The site poses a problem in mixed chemistry: a binder must satisfy the backbone of an exposed strand, cover the nonpolar side chains beside it, and accommodate the charged residues around them. The target is a ribosomal protein eL8/eL30/eS12/Gadd45 domain-containing protein from Tubulinosematidae, and the binder is a 121-residue nanobody.

Target sequence: MSEEQSSLNLALSQVFSVAKGHNQLVVGFRQVASILQREKPKFVCIAKDMESQANSILLALCKKSEIPVIYIETRKELASLAGKGGKIGVIALKDFVFATTGRSFISNLLKDMTLSNQ

Starting nanobody: QVQLVESGGGLVQAGGSLRLSCAASGFTSRILFAAWYRQAPGKEREWVAAIRMENGTTRYADSVKGRFTISRDNAKNTVYLQMNSLKPEDTAVYYCNVLVKRNSWTLSLYWGQGTQVTVSA

Structure prediction before any mutation:
């Protein structure tokens, strides 16, 4: 629906749901840090209340590989976006899988990031 | 650190108007998008309106079109929601939500703490 394209939260929830159903969602510090050294995920979400040293490591890995980072306020909120209970400090999206309105919103947003600086 | 403070909520009679403000402080980068959400008791948080800060393009939920206007003041790092022709069903806590470009590869989503709007019949 058109309202999903007006909200990052709705777009993230949609693309996370699709990616999770196709094993394209990577969850947790160790797993995300590992794939950042071997693969190029589409983007990484980091919770702001993640331990600061873990955040610094992830940020450095993302910067090295030019992977976009989206900060979310809390681990509880990030888990909720992925349709999970509890707390999640970091999620990487490996692939969008399908064309969705959420994918379009996020892809355009990420393009605007790089174009305005390049 | 970016902090968001909503203000302008209160009690108003149906048919009345309120203007909500969301002031961002500690800003080190450009706000790309701003949005208002609301949450009534016992309901899920719902999107109300959004604005693209660069060009002022706005979008509205069908339930508020023609009654609410989102606007911005880039010089004050402030986003507004003008709410006219208020109805009891507009009663909710209103949250501002901003997306900030921190640098060339990082974005950050921020939520305000909310301001109560109560519309009496």
């Amino acid at each position: 629906m058109s309202e999903e394209q007006s909200s990052l939260n709705l777009a993230l929830s949609q693309v996370f749901s699709v990616a999770k159903g196709h094993n394209q969602l990577v969850v947790g510090f160790r797993q995300v840090a590992s794939i950042l050294q071997r693969e190029k995920p589409k983007f990484v979400c980091i919770a702001k209340d993640m331990e600061s040293q873990a955040n610094s490591i992830l940020l450095a890995l993302c910067k090295k590989s030019e992977i976009p980072v989206i900060y979310i306020e809390t681990r509880k909120e990030l888990a909720s976006l992925a349709g999970k209970g509890g707390k999640i400090g970091v999620i990487a999206l490996k692939d969008f899988v399908f064309a969705t309105t959420g994918r379009s919103f996020i892809s355009n947003l990420l393009k605007d990031m790089t174009l305005s600086n390049q | 650190q970016v902090q968001l403070v909503e203000s302008g909520g209160g009690l108003v009679q149906a048919g009345g108007s309120l203007r909500l403000s969301c002031a961002a402080s500690g800003f080190t980068s450009r706000i790309l998008f701003a949005a208002w959400y609301r949450q009534a008791p016992g309901k899920e948080r719902e999107w109300v309106a959004a604005i693209r800060m660069e060009n002022g393009t706005t979008r509205y939920a069908d339930s508020v079109k023609g009654r609410f206007t989102i606007s911005r003041d880039n010089a004050k790092n402030t986003v507004y929601l003008q709410m006219n022709s208020l109805k009891p069903e507009d009663t909710a806590v209103y949250y501002c939500n901003v997306l900030v470009k921190r640098n060339s590869w990082t974005l950050s989503l921020y939520w305000g703490q909310g301001t109560q709007v109560t519309v009496s019949a």

All structures and rankings are computed predictions, untested by experiment. Numbering runs sequentially along each chain and follows no antibody scheme. Each design makes substitutions in the incumbent, the best nanobody so far, and is compared with it.

## Design 1

What does E54S/L107A, in CDR2 and CDR3, do to the starting nanobody?

It ranks better and becomes the incumbent. Ser54 hydrogen-bonds to target Asp112, where Glu54 has no steady contact and may suffer charge repulsion. Ala107 keeps the backbone pairing with target Val69 and Tyr71 but gives up packing against target Ile70 and Leu109. Binder Leu32, Trp47 and Arg52 gain contacts, while Ser108 loses its bond to target Lys48. Neither substitution can be credited alone.

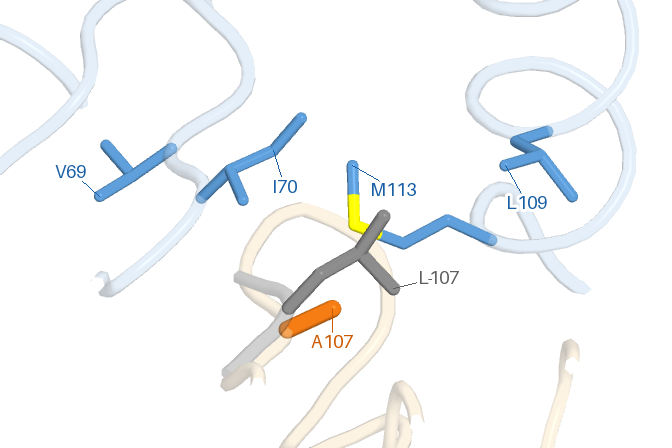
L107A beside target Val69, Ile70, Leu109 and Met113, with the old side chain gray, the new orange and the target blue. The close-ups each come from a single predicted structure, whose polar contacts are dashed; the text goes by what most predictions agree on, which may be fewer bonds.

## Design 2

How does I31L/R102L/T106V, spanning CDR1 and CDR3, compare?

Predicted affinity increases, and all three are carried forward. Val106 touches target Tyr71 as well as threonine's partner Val69, plausibly because a methyl suits this surface better than a hydroxyl. Leu102 loses arginine's contact with that tyrosine, and position 31 has no lasting contact either way. Binder Arg30 and Ser108 gain hydrogen bonds to target Asn117 and Lys48, so the benefit may be distributed.

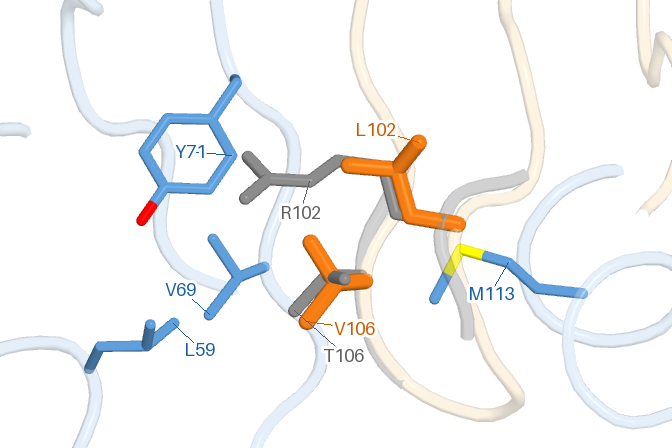
T106V and R102L with target Leu59, Val69, Tyr71 and Met113.

## Design 3

What follows from placing an aromatic ring in CDR3 with L99Y?

The design ranks far worse. Leu99 rests against target Leu8, and tyrosine also reaches target Ile70 and Leu109. However, binder Leu109 and Trp111 lose their contacts with target Ile72 and Glu73. The ring probably crowds this nonpolar patch and displaces its neighbors.

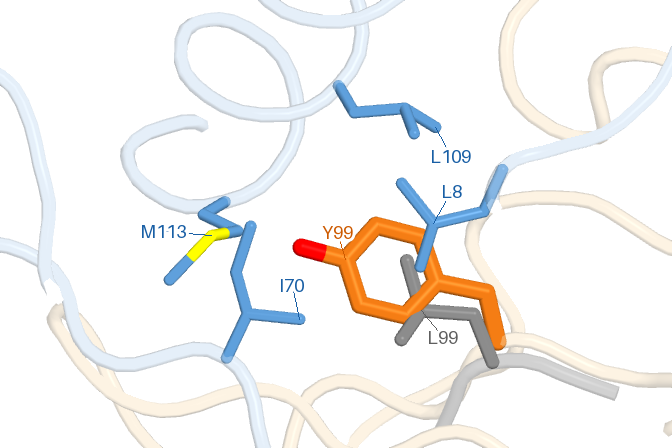
L99Y among target Leu8, Ile70, Leu109 and Met113.

## Design 4

What happens when K101L removes a charge from CDR3?

The ranking is about the same, so the incumbent stays. Leucine preserves the packing against target Met113 but cannot make lysine's hydrogen bonds to the backbone of Met113 and Leu115. Those bonds seem to add little, perhaps because water competes for them.

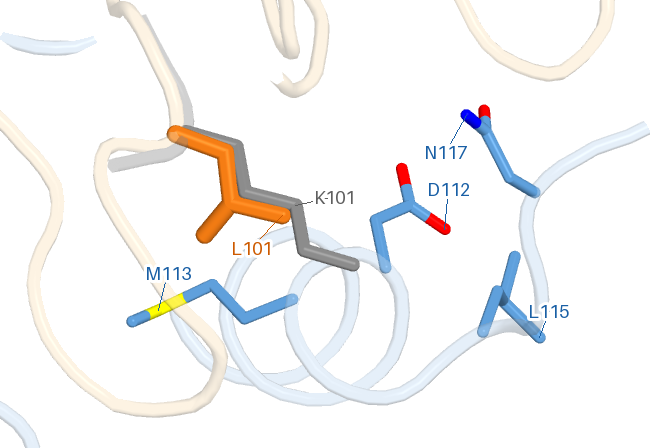
K101L near target Asp112, Met113, Leu115 and Asn117.

## Design 5

How does F33W/R59S/A107F, with a substitution in each CDR, fare?

It ranks worse and is set aside. Trp33 keeps target Phe105 but loses Ser7 and Leu8. Ser59 forfeits arginine's salt bridge to target Glu4 and its contact with Ser6. Phe107 finds no new partner despite its size. Either set of losses could explain the decline.

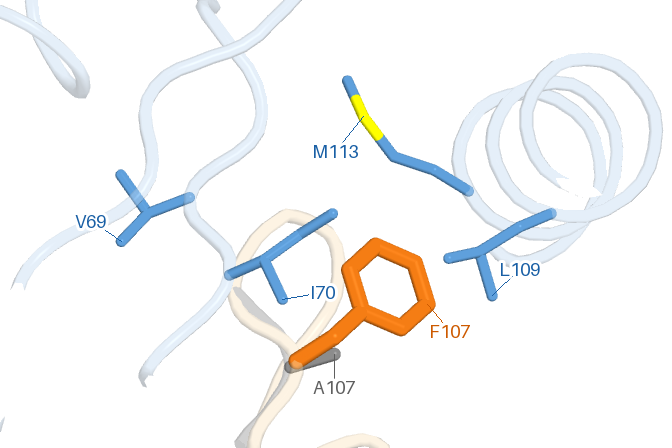
A107F with target Val69, Ile70, Leu109 and Met113.

## Design 6

Where does R52G/S108N/L109F, in CDR2 and CDR3, rank?

Far worse than the incumbent. Gly52 loses the salt bridge to target Asp112, and binder Phe109 loses both the packing against target Ile72 and the backbone pairing with Tyr71. Binder Asn108 keeps serine's contacts, while framework Tyr37 loses its bond to target Ser7. Disturbed strand pairing is a plausible cause, though it is not isolated.

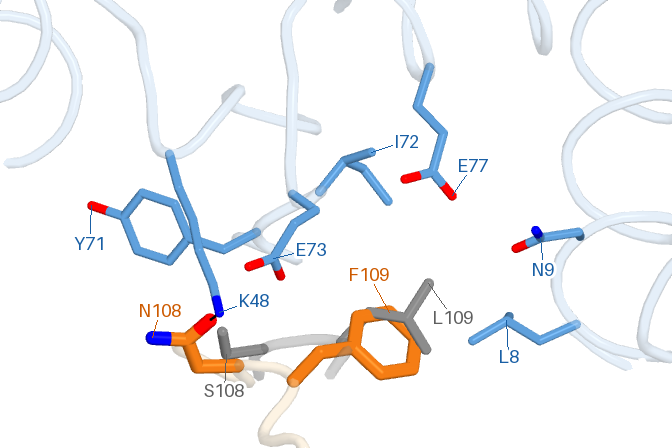
L109F and S108N with target Leu8, Lys48, Tyr71 and Ile72.

## Design 7

What comes of exchanging rings in CDR1 and CDR3 through F33H/W105F?

Predicted affinity hardly changes, and the incumbent is kept. His33 trades target Leu8 for target Leu109. Binder Phe105 retains the backbone bond to target Val69 but sheds tryptophan's packing against the helix residues Leu59, Cys62 and Lys63. That packing may be dispensable, unless the substitutions offset each other.

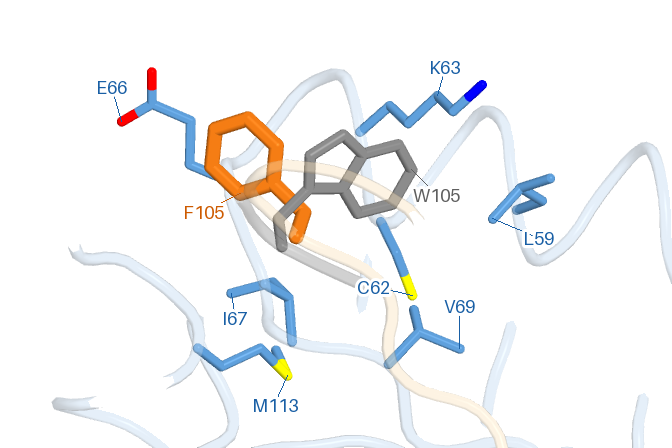
W105F beside target Leu59, Cys62, Lys63 and Val69.

## Design 8

What is the effect of adding a hydroxyl in CDR1 with F33Y?

This design ranks better and takes over as incumbent. Tyr33 keeps phenylalanine's contacts with target Ser7, Leu8 and Phe105, adds target Leu109, and hydrogen-bonds to the Leu8 backbone. The ring covers nonpolar surface while its hydroxyl satisfies a backbone group. That apparently outweighs contacts lost elsewhere with target Ile72, Met113 and Asn117.

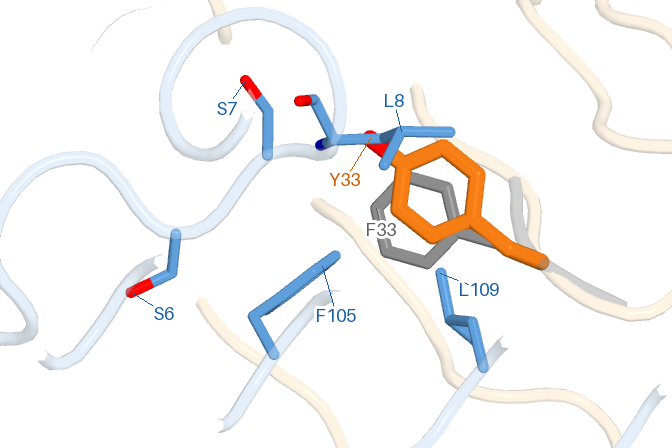
F33Y among target Ser7, Leu8, Phe105 and Leu109.

## Design 9

How does the new incumbent respond to Y33H/K101L?

Predicted affinity decreases. His33 holds only target Phe105, losing the bond to Leu8, and Leu101 again drops lysine's hydrogen bonds. Since K101L alone is neutral in the previous incumbent, removing tyrosine is the likelier cause.

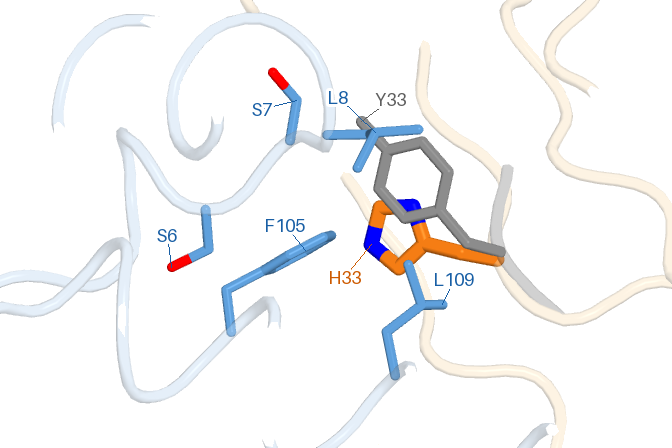
Y33H with target Ser6, Ser7, Leu8, Phe105 and Leu109.

## Design 10

What does W105L, a smaller side chain in CDR3, do by itself?

It leaves the ranking essentially level and is not adopted. Leu105 touches target Glu66 in place of Leu59, Cys62, Lys63 and Val69, yet its backbone still bonds to Val69. As with phenylalanine here, the backbone seems to matter more than the side chain.

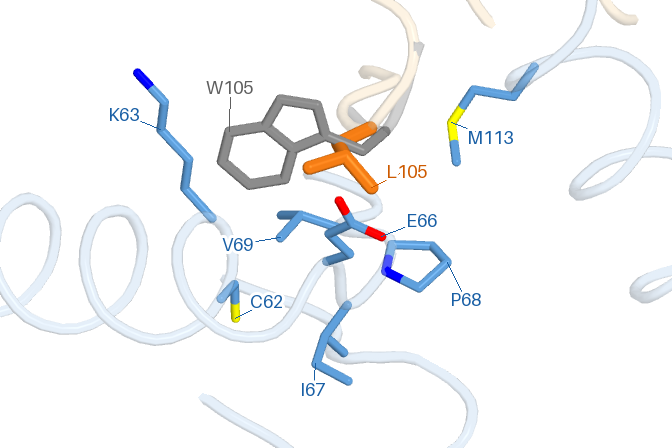
W105L near target Cys62, Lys63, Glu66 and Val69.

## Design 11

What results from Y33H/S104G/S108I, in CDR1 and CDR3?

There is a large decrease in predicted affinity. His33 again retains only target Phe105. Ile108 lies against target Lys48 but lacks serine's hydroxyl to bond with it. Gly104, like serine, only grazes the target, though it may loosen the loop. Binder Lys101 also loses its hydrogen bonds, and the individual costs cannot be separated.

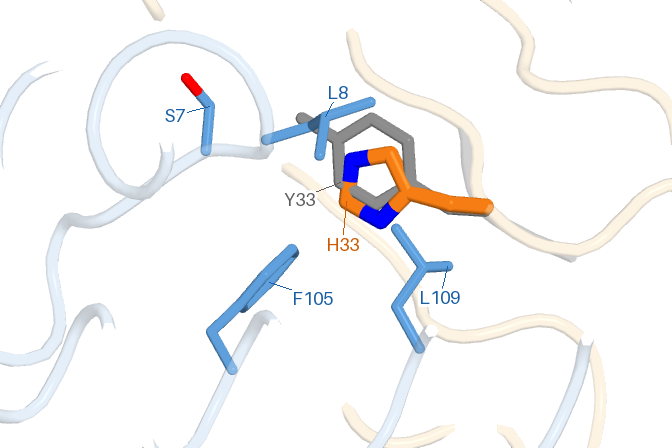
Y33H beside target Ser7, Leu8, Phe105 and Leu109.

## Design 12

How does adding positive charge to CDR3 with L99R/N103K turn out?

The result ranks far worse. Arg99 still contacts target Leu8 and Leu109 and even bonds to the Tyr71 backbone, but binder Tyr33 loses its hold on Leu8. Lys103 gives up only a glancing contact with target Met113. A long, charged side chain among leucines is the probable difficulty.

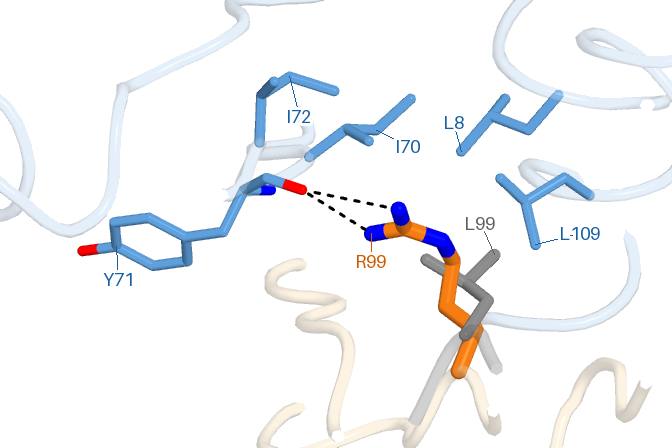
L99R among target Leu8, Ile70, Tyr71 and Leu109.

## Design 13

Where does the single CDR3 substitution L109H leave the nanobody?

Predicted affinity decreases sharply. His109 keeps leucine's contacts with target Leu8, Lys48 and Tyr71, adding packing against Ile72 and another bond to the Tyr71 backbone. The contacts do not explain the result. One possibility is the cost of stripping water from a polar ring in nonpolar surroundings.

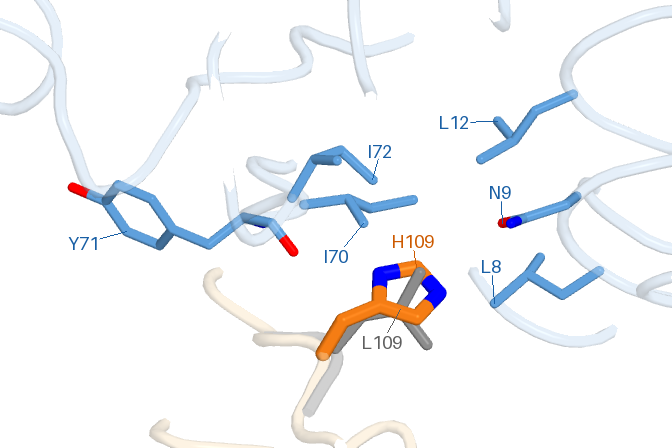
L109H with target Leu8, Ile70, Tyr71 and Ile72.

## Design 14

What happens when R52I makes a CDR2 position nonpolar?

The design ranks about equal to the incumbent, which stays. Ile52 meets target Phe105, abandoning arginine's contact with target Asn108 and its salt bridge to Asp112. Binder Ser54 also releases that aspartate, but binder Arg30 now forms a salt bridge with it, which may compensate.

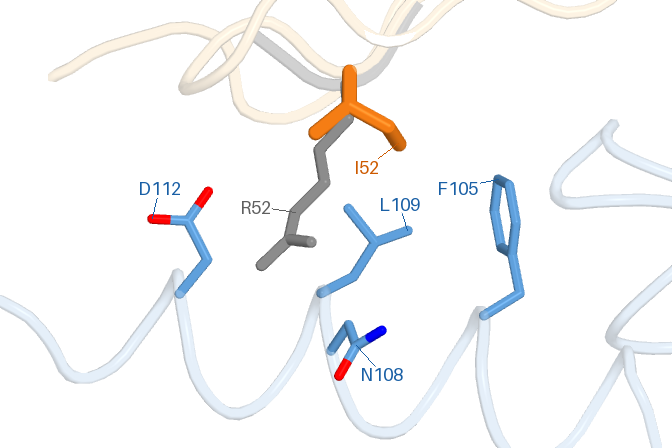
R52I beside target Phe105, Asn108, Leu109 and Asp112.

## Design 15

How does L99V/S104P/W105L, all within CDR3, compare?

It ranks worse. The shorter Val99 reaches target Leu8 but no longer target Leu109, and binder Tyr33 loses its packing and bond to Leu8. Pro104 remains peripheral, and Leu105 again shifts to target Glu66. With W105L neutral alone, valine is the main suspect, although proline could alter the loop.

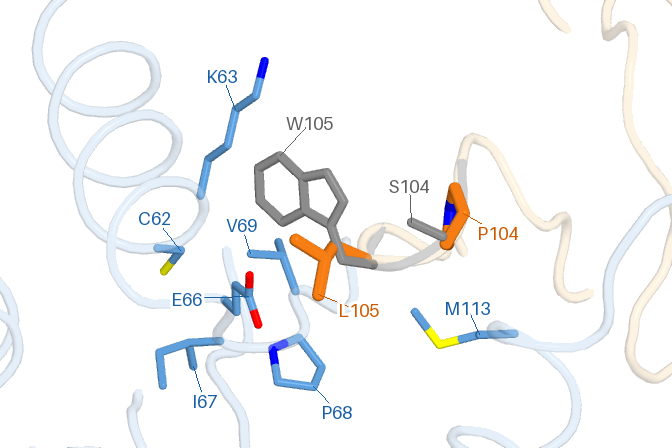
W105L and S104P with target Lys63, Glu66, Val69 and Met113.

## Design 16

What does R30K/R52A/K101H, changing a basic residue in each CDR, produce?

A far worse ranking. Lys30 bonds to target Ser116 instead of the Asp112 backbone, and Ala52 loses the salt bridge to Asp112. His101 exchanges bonds to the target backbone for one to Asn117, and binder Tyr37 releases target Ser7. Removing both arginines may prevent the compensation suggested by R52I.

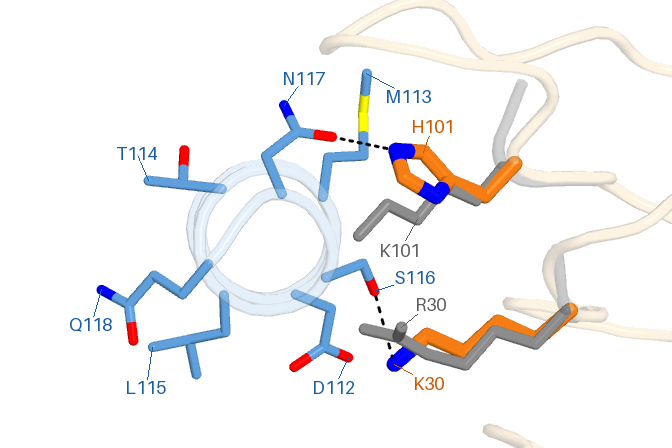
K101H and R30K near target Asp112, Met113, Ser116 and Asn117.

## What the predictions favor

The best overall is design 8, which carries I31L/F33Y/E54S/R102L/T106V/L107A and ranks far better than the start, with a confidently predicted interface.

Final nanobody: QVQLVESGGGLVQAGGSLRLSCAASGFTSRLLYAAWYRQAPGKEREWVAAIRMSNGTTRYADSVKGRFTISRDNAKNTVYLQMNSLKPEDTAVYYCNVLVKLNSWVASLYWGQGTQVTVSA

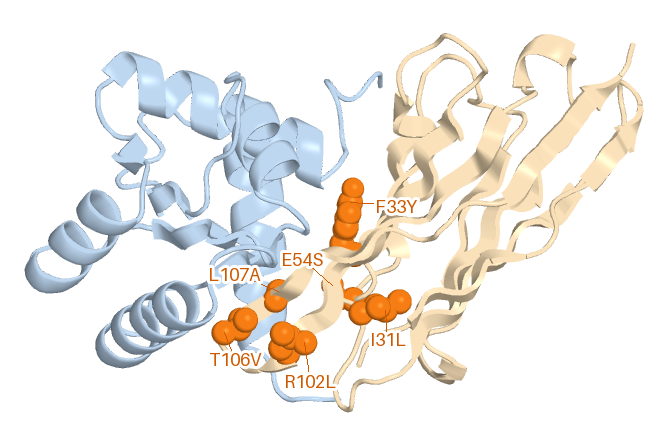
The final complex, with the target pale blue, the binder pale orange and side chains that differ from the start as orange spheres.

The predictions favor a CDR3 whose backbone at positions 105, 107 and 109 pairs with target Val69 and Tyr71. Alanine suffices at binder position 107, valine fits at 106, and a polar side chain at 108 can bond to target Lys48. Around target Leu8, the preference is for leucine at binder positions 99 and 109 and tyrosine at 33, the only substitution shown to help by itself.

Polar contacts surround this core. Binder Arg30, Arg52 and Ser54 engage target Asp112, while framework Tyr37 and Trp111 bond to target Ser7 and Glu77. Binder positions 52, 101 and 105 each tolerate an aliphatic replacement.

The changes to avoid are aromatic or charged residues at binder positions 99 and 109 and, on the less direct evidence of combined substitutions, histidine in place of Tyr33 or removal of both arginines near target Asp112. Extra contacts alone do not ensure higher predicted affinity, since a side chain must also suit its surroundings in size and polarity.